# Mutating a minibinder against UPF0102 protein GXY50_07380

The target was UPF0102 protein GXY50_07380 from a Syntrophomonadaceae bacterium.

Target sequence: MKREIGRRAEELAVEHLIGQRYVIIERNFRCRWGEIDIICRKDGVLVFVEVRSKRSERFGSPEESINYNKMSKIRKTAFEYLNERNLRIKEIRFDFIGIDFQSRQPIIKHIEGAF

Starting minibinder sequence: QKKYTFEEAKDTMERAIVVFGFPEEIFEFIIESPNFDILVEAFAELVKEKDDSYIERVLSGFEISIKNDPENKDKLLKIQKKVIEKLKQ

Co-folded model of the target and the binder:
């Protein structure tokens, strides 16, 4: 089911980020513009992560390019996050994590600064 | 609608500069805001302090935005004028 796979993908992404020494700050932040799946921090950088998953044998990769409209919504959502938390952050980053469930062992692809 | 102080406008524009990847997105945010005039002032002050590469991107962004969004040409020209005025100081 799509919701179950999305939930599993997000948990794998969190485990990956923790294993890479990120500190998880918040998950599933939502506002009128959209949602950010994971907000985390590493080395003084605040990182906003978009998580995508694919389970089908249909061809296509989870790292499908994030189009301009999707990037714009994620950036607007991140802006609202900073504003609601009254944060002054000098450095942010937008990451993509794709999780491919085609194999028995999921394949995780983490693209730092994807957009 | 909240009225910003200049410090609040600066904080808001600092966040917008950090978050938005293209100057066109920043212009859109300013244009849509009920705090247009004070956000323009704050933005121009912040741009003045940026490196030449960022300033050049902002200036080029006005030409792109005016071409793609002529409906807001008057507001875009107001932002551009203030930025150029501050750069001359």

Every structure here was computed, and every verdict on binding is a prediction from the modeled interface, not a measurement.

## 1. Alanine 16 to tryptophan

Mutating binder alanine 16 to tryptophan was predicted to be strongly unfavorable for binding. Ala16, in the binder's first helix, had rested against Phe79 on a target helix, and with tryptophan there the binder could no longer be placed with confidence. A methyl group that already reaches an aromatic ring probably leaves little room for an indole. The starting design remained the parent sequence.

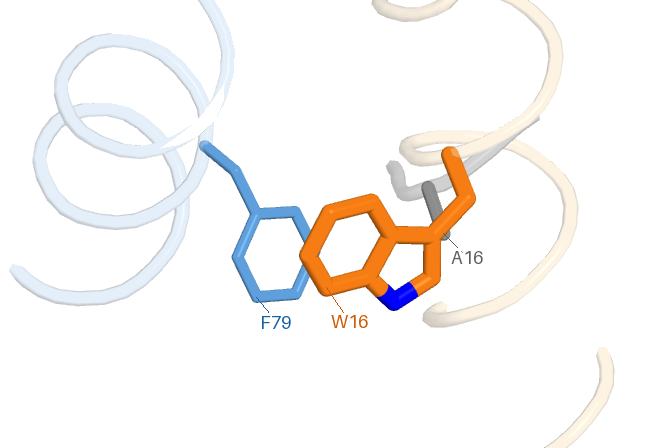
Alanine 16 to tryptophan beside target Phe79, with the old side chain in gray, the new one in orange and the target in blue. Only one of the repeated predictions is pictured each time, with dashes for its possible hydrogen bonds; a bond that most other predictions lack is treated as absent in the text.

## 2. Valine 18 to phenylalanine

Valine 18 to phenylalanine gave what was expected to be a poorer binder than the parent sequence. Val18, also in the first helix, had touched Ile92 on a target strand. The phenyl ring kept that contact and spread over target Ile89, Lys90 and Glu91. Elsewhere, binder Glu25 gained a hydrogen bond to target Ser72, while binder Arg15 stopped packing against target Asn86. The ring may have won its wider footprint by nudging its neighbors out of place, and the mutation was dropped.

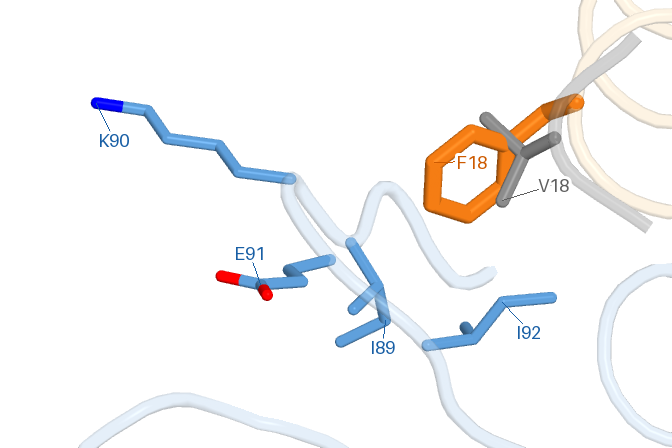
Valine 18 to phenylalanine, with target Ile89, Lys90, Glu91 and Ile92.

## 3. Valine 18 to isoleucine

For valine 18 to isoleucine, the model indicated improved binding to the target. Ile18 lay against target Ile92 just as valine had, so no new partner accounted for the gain. Isoleucine keeps valine's beta branch and adds a single carbon, which plausibly made this hydrophobic contact snugger without the bulk of a ring. This variant became the parent sequence.

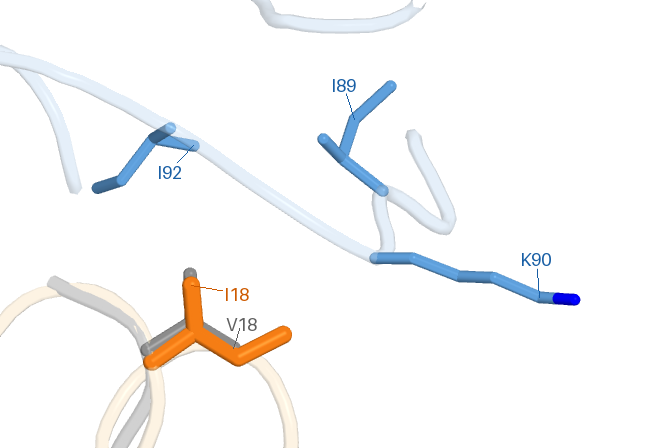
Valine 18 to isoleucine, with target Ile89, Lys90 and Ile92.

## 4. Positions 14, 16, 20 and 29

Together, glutamate 14 to histidine, alanine 16 to methionine, phenylalanine 20 to tyrosine and phenylalanine 29 to tryptophan were computed to be highly unfavorable for binding. Binder Glu14 had made no lasting contact, but Ala16, Phe20 in the following loop and Phe29 in the second helix had all gathered around target Phe79. The variant had no reliable docked arrangement. Enlarging all of these at once may have crowded that ring, although no single mutation could be blamed. None was kept.

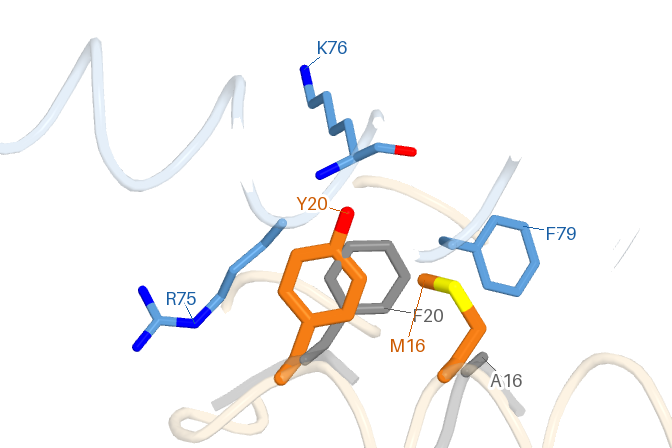
Phenylalanine 20 to tyrosine and alanine 16 to methionine, with target Arg75, Lys76 and Phe79.

## 5. Positions 15, 16, 19 and 28

With arginine 15 to threonine, alanine 16 to leucine, valine 19 to phenylalanine and glutamate 28 to glutamine, the binder was predicted to be poorer than the parent sequence. Binder Arg15, Ala16 and Val19 had shared target Phe79, with Val19 also touching Ile92 and Arg75 and hydrogen bonding to the latter through its backbone. Binder Glu28 had formed a salt bridge with target Lys76.

The variant docked differently. Its Thr15 met target Lys109 and Ile111, Leu16 met Ile111, and Gln28 met Met71. Its Phe19 made a backbone hydrogen bond to target Arg52 and settled into a patch that included Lys54, Phe96 and Ile99. The move suggested that the new side chains, as a set, no longer suited the Phe79 surface. The parent sequence stood.

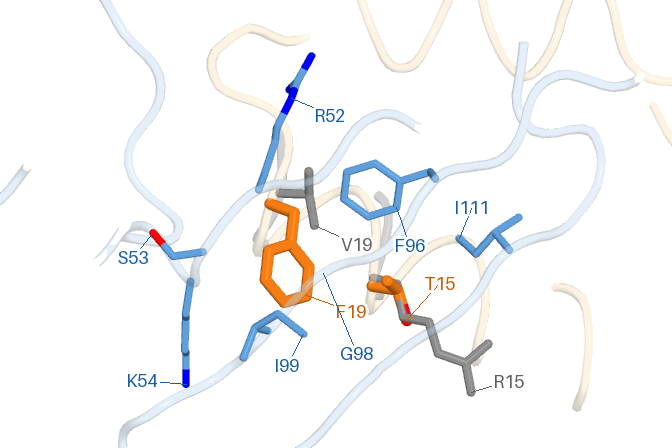
Valine 19 to phenylalanine and arginine 15 to threonine, with the old binder laid onto the new pose beside target Arg52, Ser53, Lys54, Phe96, Gly98, Ile99 and Ile111.

## 6. Positions 15, 19, 22 and 29

For arginine 15 to glutamine, valine 19 to leucine, phenylalanine 22 to leucine and phenylalanine 29 to tyrosine, the model returned severely impaired binding. Binder Phe22, in the loop, had only grazed target Tyr68, whereas the other mutated residues all bore on target Phe79. Arg15 had also hydrogen bonded to target Asn83, Asn86 and the Leu87 backbone. No trustworthy complex emerged, so a shorter reach at position 15 or an altered shape at 19 could only be suspected. The variant was set aside.

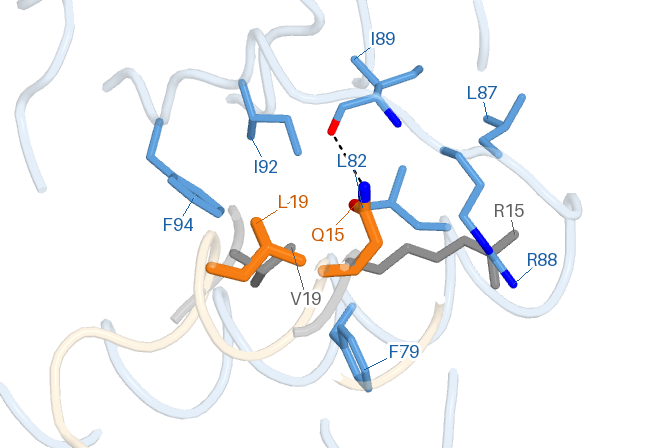
Arginine 15 to glutamine and valine 19 to leucine, with target Phe79, Leu82, Leu87, Arg88, Ile89, Ile92 and Phe94.

## 7. Phenylalanine 20 to tyrosine

On its own, phenylalanine 20 to tyrosine was predicted to be unfavorable for binding. Binder Phe20 had lain across target Arg75, Lys76 and Phe79, where long basic side chains can offer their aliphatic stems to a ring. Tyr20 retained only Arg75, and binder Ala16 lost its contact with Phe79 as well. In this sequence, accommodating the hydroxyl seemed to ease the binder away from Phe79. The parent sequence kept its phenylalanine.

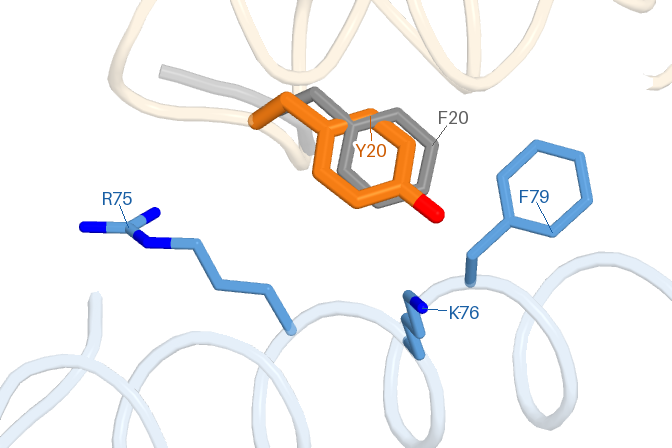
Phenylalanine 20 to tyrosine, with target Arg75, Lys76 and Phe79.

## 8. Positions 14, 18, 20 and 29

Glutamate 14 to leucine, isoleucine 18 to lysine, phenylalanine 20 to asparagine and phenylalanine 29 to tryptophan made a binder expected to be far poorer than the parent sequence. The model found no convincing way to dock it. A charge had replaced the hydrophobic partner of target Ile92, and a small amide had replaced the ring spanning target Arg75, Lys76 and Phe79. Either could have been costly, but their effects were not separable from the other mutations, and all were discarded.

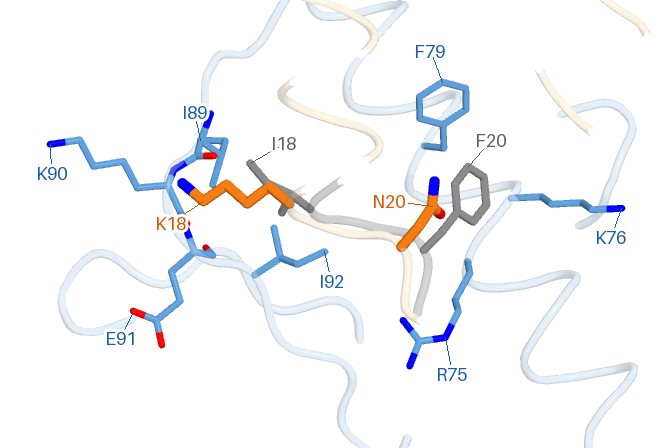
Phenylalanine 20 to asparagine and isoleucine 18 to lysine, with the variant laid onto the earlier design's pose beside target Arg75, Lys76, Phe79 and Ile89 through Ile92.

## 9. Glutamate 28 to arginine

Modeling glutamate 28 to arginine pointed to impaired binding. From the binder's second helix, Glu28 had paired with target Lys76, whereas Arg28 found no stable partner, as one might expect of a positive charge placed near a lysine. Binder Glu25 picked up a hydrogen bond to target Tyr68, but Ala16 again came away from target Phe79. The charge reversal thus appeared to disturb packing beyond its own site, and it was not carried forward.

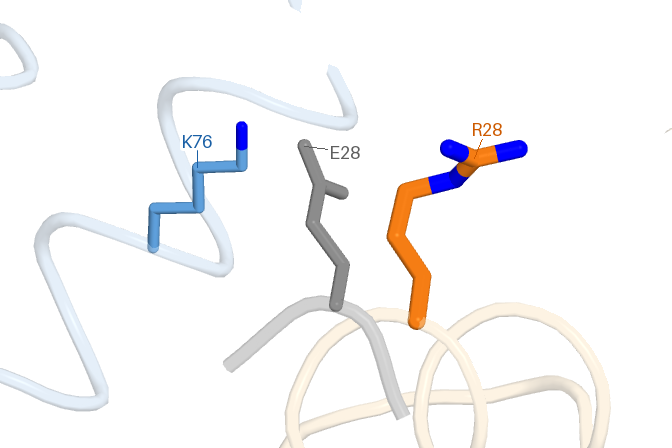
Glutamate 28 to arginine, with target Lys76.

## 10. Positions 12, 14, 15 and 20

The combination of threonine 12 to valine, glutamate 14 to threonine, arginine 15 to valine and phenylalanine 20 to tyrosine was predicted to be very unfavorable for binding. In the binder's first helix, Thr12 had only brushed target Phe79 and Asn83, and Glu14 had no regular partner. Valine could not supply the side-chain hydrogen bonds of Arg15, and Tyr20 had already fared poorly alone in this background. Both were reasonable suspects, but the variant's placement was too uncertain to inspect. The parent sequence was unchanged.

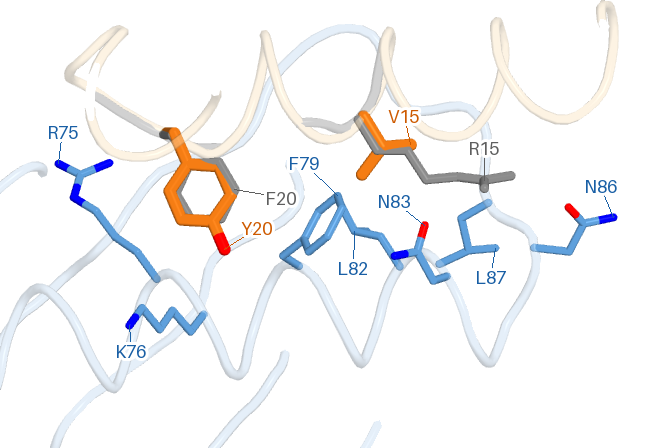
Arginine 15 to valine and phenylalanine 20 to tyrosine, with the variant laid onto the earlier design's pose beside target Arg75, Lys76, Phe79, Leu82, Asn83, Asn86 and Leu87.

## 11. Threonine 12 to proline

Threonine 12 to proline yielded a poorer predicted binder than the parent sequence. Pro12 skimmed target Phe79 and Asn83 much as threonine had, so the contacts did not explain the loss. Proline lacks the amide hydrogen needed for helical hydrogen bonding and may have strained the helix that carried most of the binding face. It was not retained.

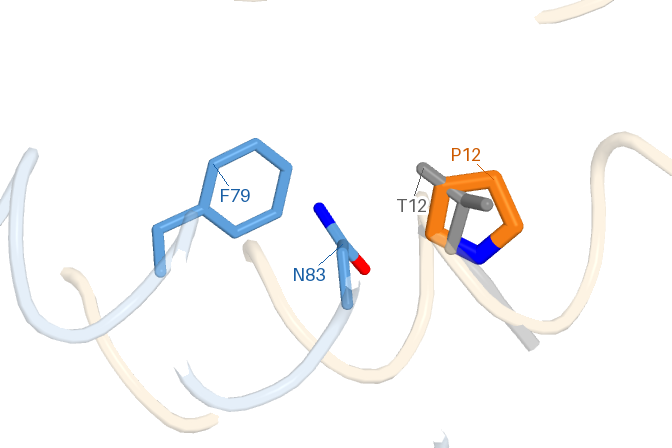
Threonine 12 to proline, with target Phe79 and Asn83.

## 12. Arginine 15 to histidine

For arginine 15 to histidine, the computed result was improved binding to the target. Binder Arg15 had stretched along target Phe79, Leu82, Asn83 and Asn86. His15 gave up Asn86 entirely and no longer packed against Asn83, but it still lay on Phe79 and Leu82 and hydrogen bonded to Asn83 and the Leu87 backbone. Nothing new appeared to explain the gain, though a compact ring might hold these interactions with less flexibility to surrender. His15 joined Ile18 in the parent sequence.

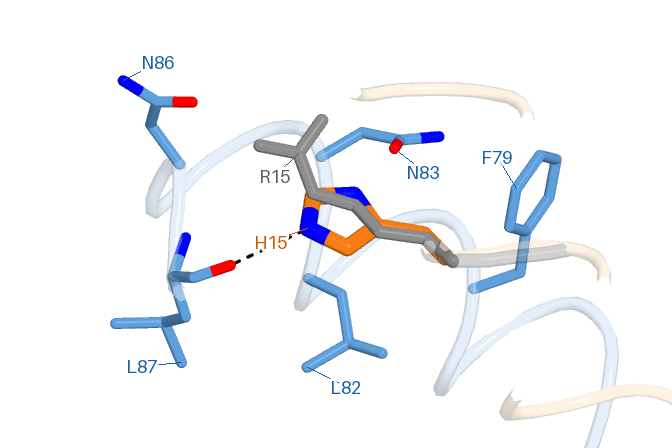
Arginine 15 to histidine, with target Phe79, Leu82, Asn83, Asn86 and Leu87.

## 13. Positions 12, 15, 20 and 29

Threonine 12 to isoleucine, histidine 15 to arginine, phenylalanine 20 to tyrosine and phenylalanine 29 to tyrosine were jointly predicted to be favorable for binding. Binder Ile12 and Tyr29 leaned on target Phe79, as their predecessors had in the parent sequence, and the restored Arg15 recovered its full network, including target Asn86. This time Tyr20 held target Arg75, Lys76 and Phe79 together, which it had failed to do as a lone mutation.

A more hydrophobic residue at position 12 may have helped enclose Phe79, and the changed surroundings may have let Tyr20 seat properly. No mutation could be credited individually, especially as Arg15 and Tyr20 had each come off worse in a direct comparison. The whole set passed into the parent sequence, alongside Ile18.

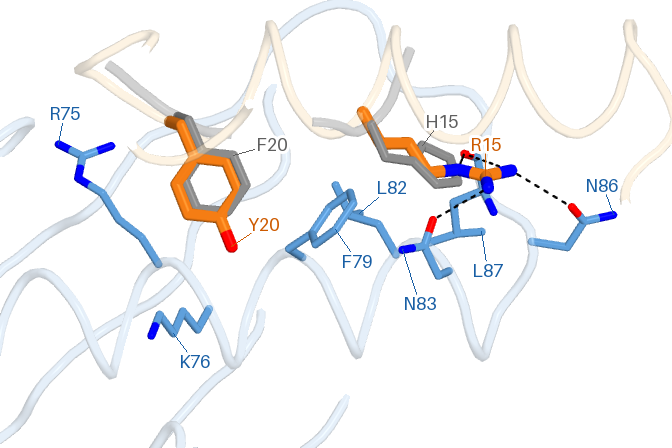
Histidine 15 to arginine and phenylalanine 20 to tyrosine, with target Arg75, Lys76, Phe79, Leu82, Asn83, Asn86 and Leu87.

## 14. Arginine 15 to serine

With arginine 15 to serine, the binder was expected to be much poorer than the parent sequence. Ser15 still touched target Phe79 but lost Leu82 and every interaction with Asn83, Asn86 and the Leu87 backbone. New contacts did not compensate: binder Asp11 packed against target Arg88, binder Phe22 met target Tyr68, and binder Glu28 formed a salt bridge with target Lys76. Serine was presumably too short to span the end of the target helix and the loop beyond, as both arginine and histidine could. Arg15 stayed.

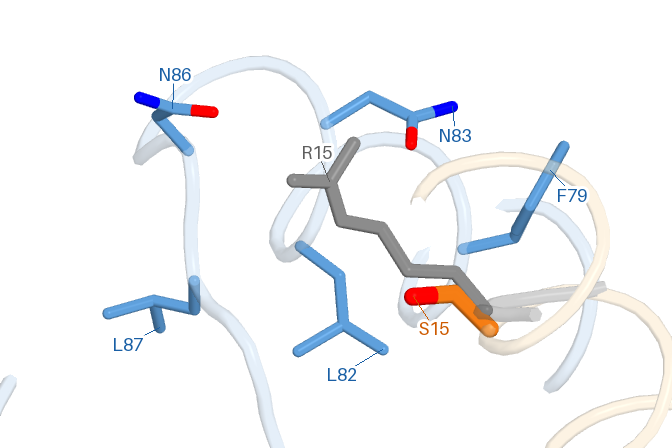
Arginine 15 to serine, with target Phe79, Leu82, Asn83, Asn86 and Leu87.

## 15. Alanine 16 to isoleucine

For alanine 16 to isoleucine, the model gave greatly impaired binding. Binder Ala16 had sat against target Phe79, and its replacement left no dependable picture of the complex. Tryptophan alone, and methionine and leucine in combinations, had likewise accompanied a lost or altered docking. The simplest reading was that this spot had room only for a small side chain, and the parent sequence kept alanine.

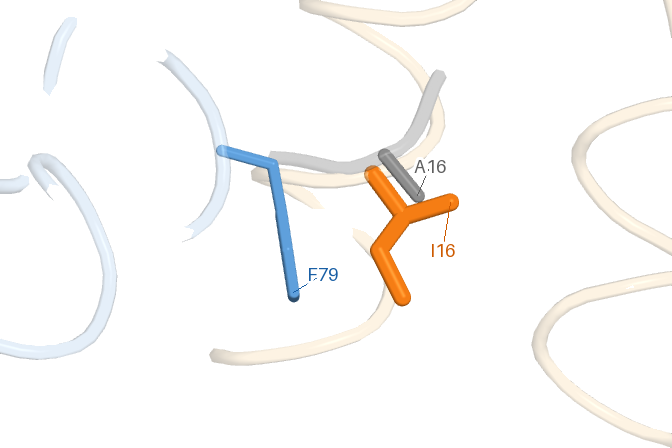
Alanine 16 to isoleucine, with target Phe79.

## 16. Isoleucine 12 to valine

Isoleucine 12 to valine was predicted to be neutral for binding. Both side chains rested on target Phe79, suggesting that the smaller branched hydrocarbon was sufficient and that isoleucine's extra carbon added little. With no clear gain, the parent sequence retained Ile12.

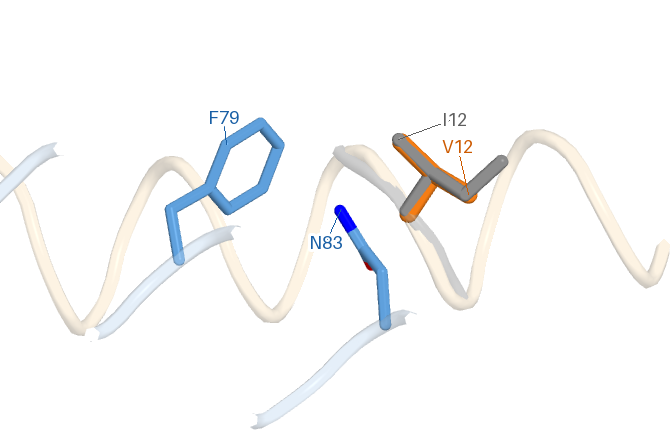
Isoleucine 12 to valine, with target Phe79 and Asn83.

## The final design and what the target wants

The best design overall was variant 13, predicted to bind far better than the starting design, with a confidently modeled interface. It carried threonine 12 to isoleucine, valine 18 to isoleucine, phenylalanine 20 to tyrosine and phenylalanine 29 to tyrosine.

Final sequence: QKKYTFEEAKDIMERAIIVYGFPEEIFEYIIESPNFDILVEAFAELVKEKDDSYIERVLSGFEISIKNDPENKDKLLKIQKKVIEKLKQ

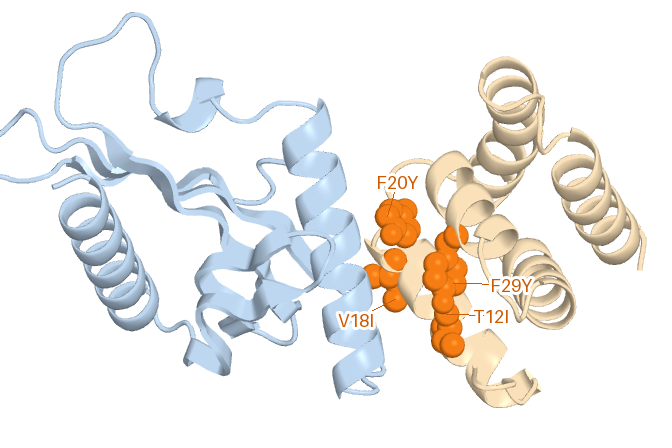
The whole final complex, with the target in pale blue, the binder in pale orange and the side chains that differ from the start as orange spheres.

The predictions favored a binder that closely surrounded target Phe79 using positions 12, 15, 16, 19, 20 and 29. That meant isoleucine or valine at 12, alanine at 16 and aromatic rings at 20 and 29, with the tyrosines supported only as part of the combination in variant 13. Binder Val19 linked Phe79 to target Arg75 and Ile92, although it was never varied alone.

Position 15 did best with arginine or histidine, which could pack against target Phe79 and Leu82 while hydrogen bonding to Asn83 and the Leu87 backbone. Position 18 favored isoleucine, which in the final complex lay against target Lys90 and Ile92, and binder Asp11 supplied a salt bridge to target Arg88.

The predictions argued against bulk at binder position 16, a short side chain at 15, phenylalanine at 18, proline at 12 and a positive charge at 28 near target Lys76. Above all, they disfavored trading the close fit around target Phe79 and the adjoining loop for extra contacts at the periphery.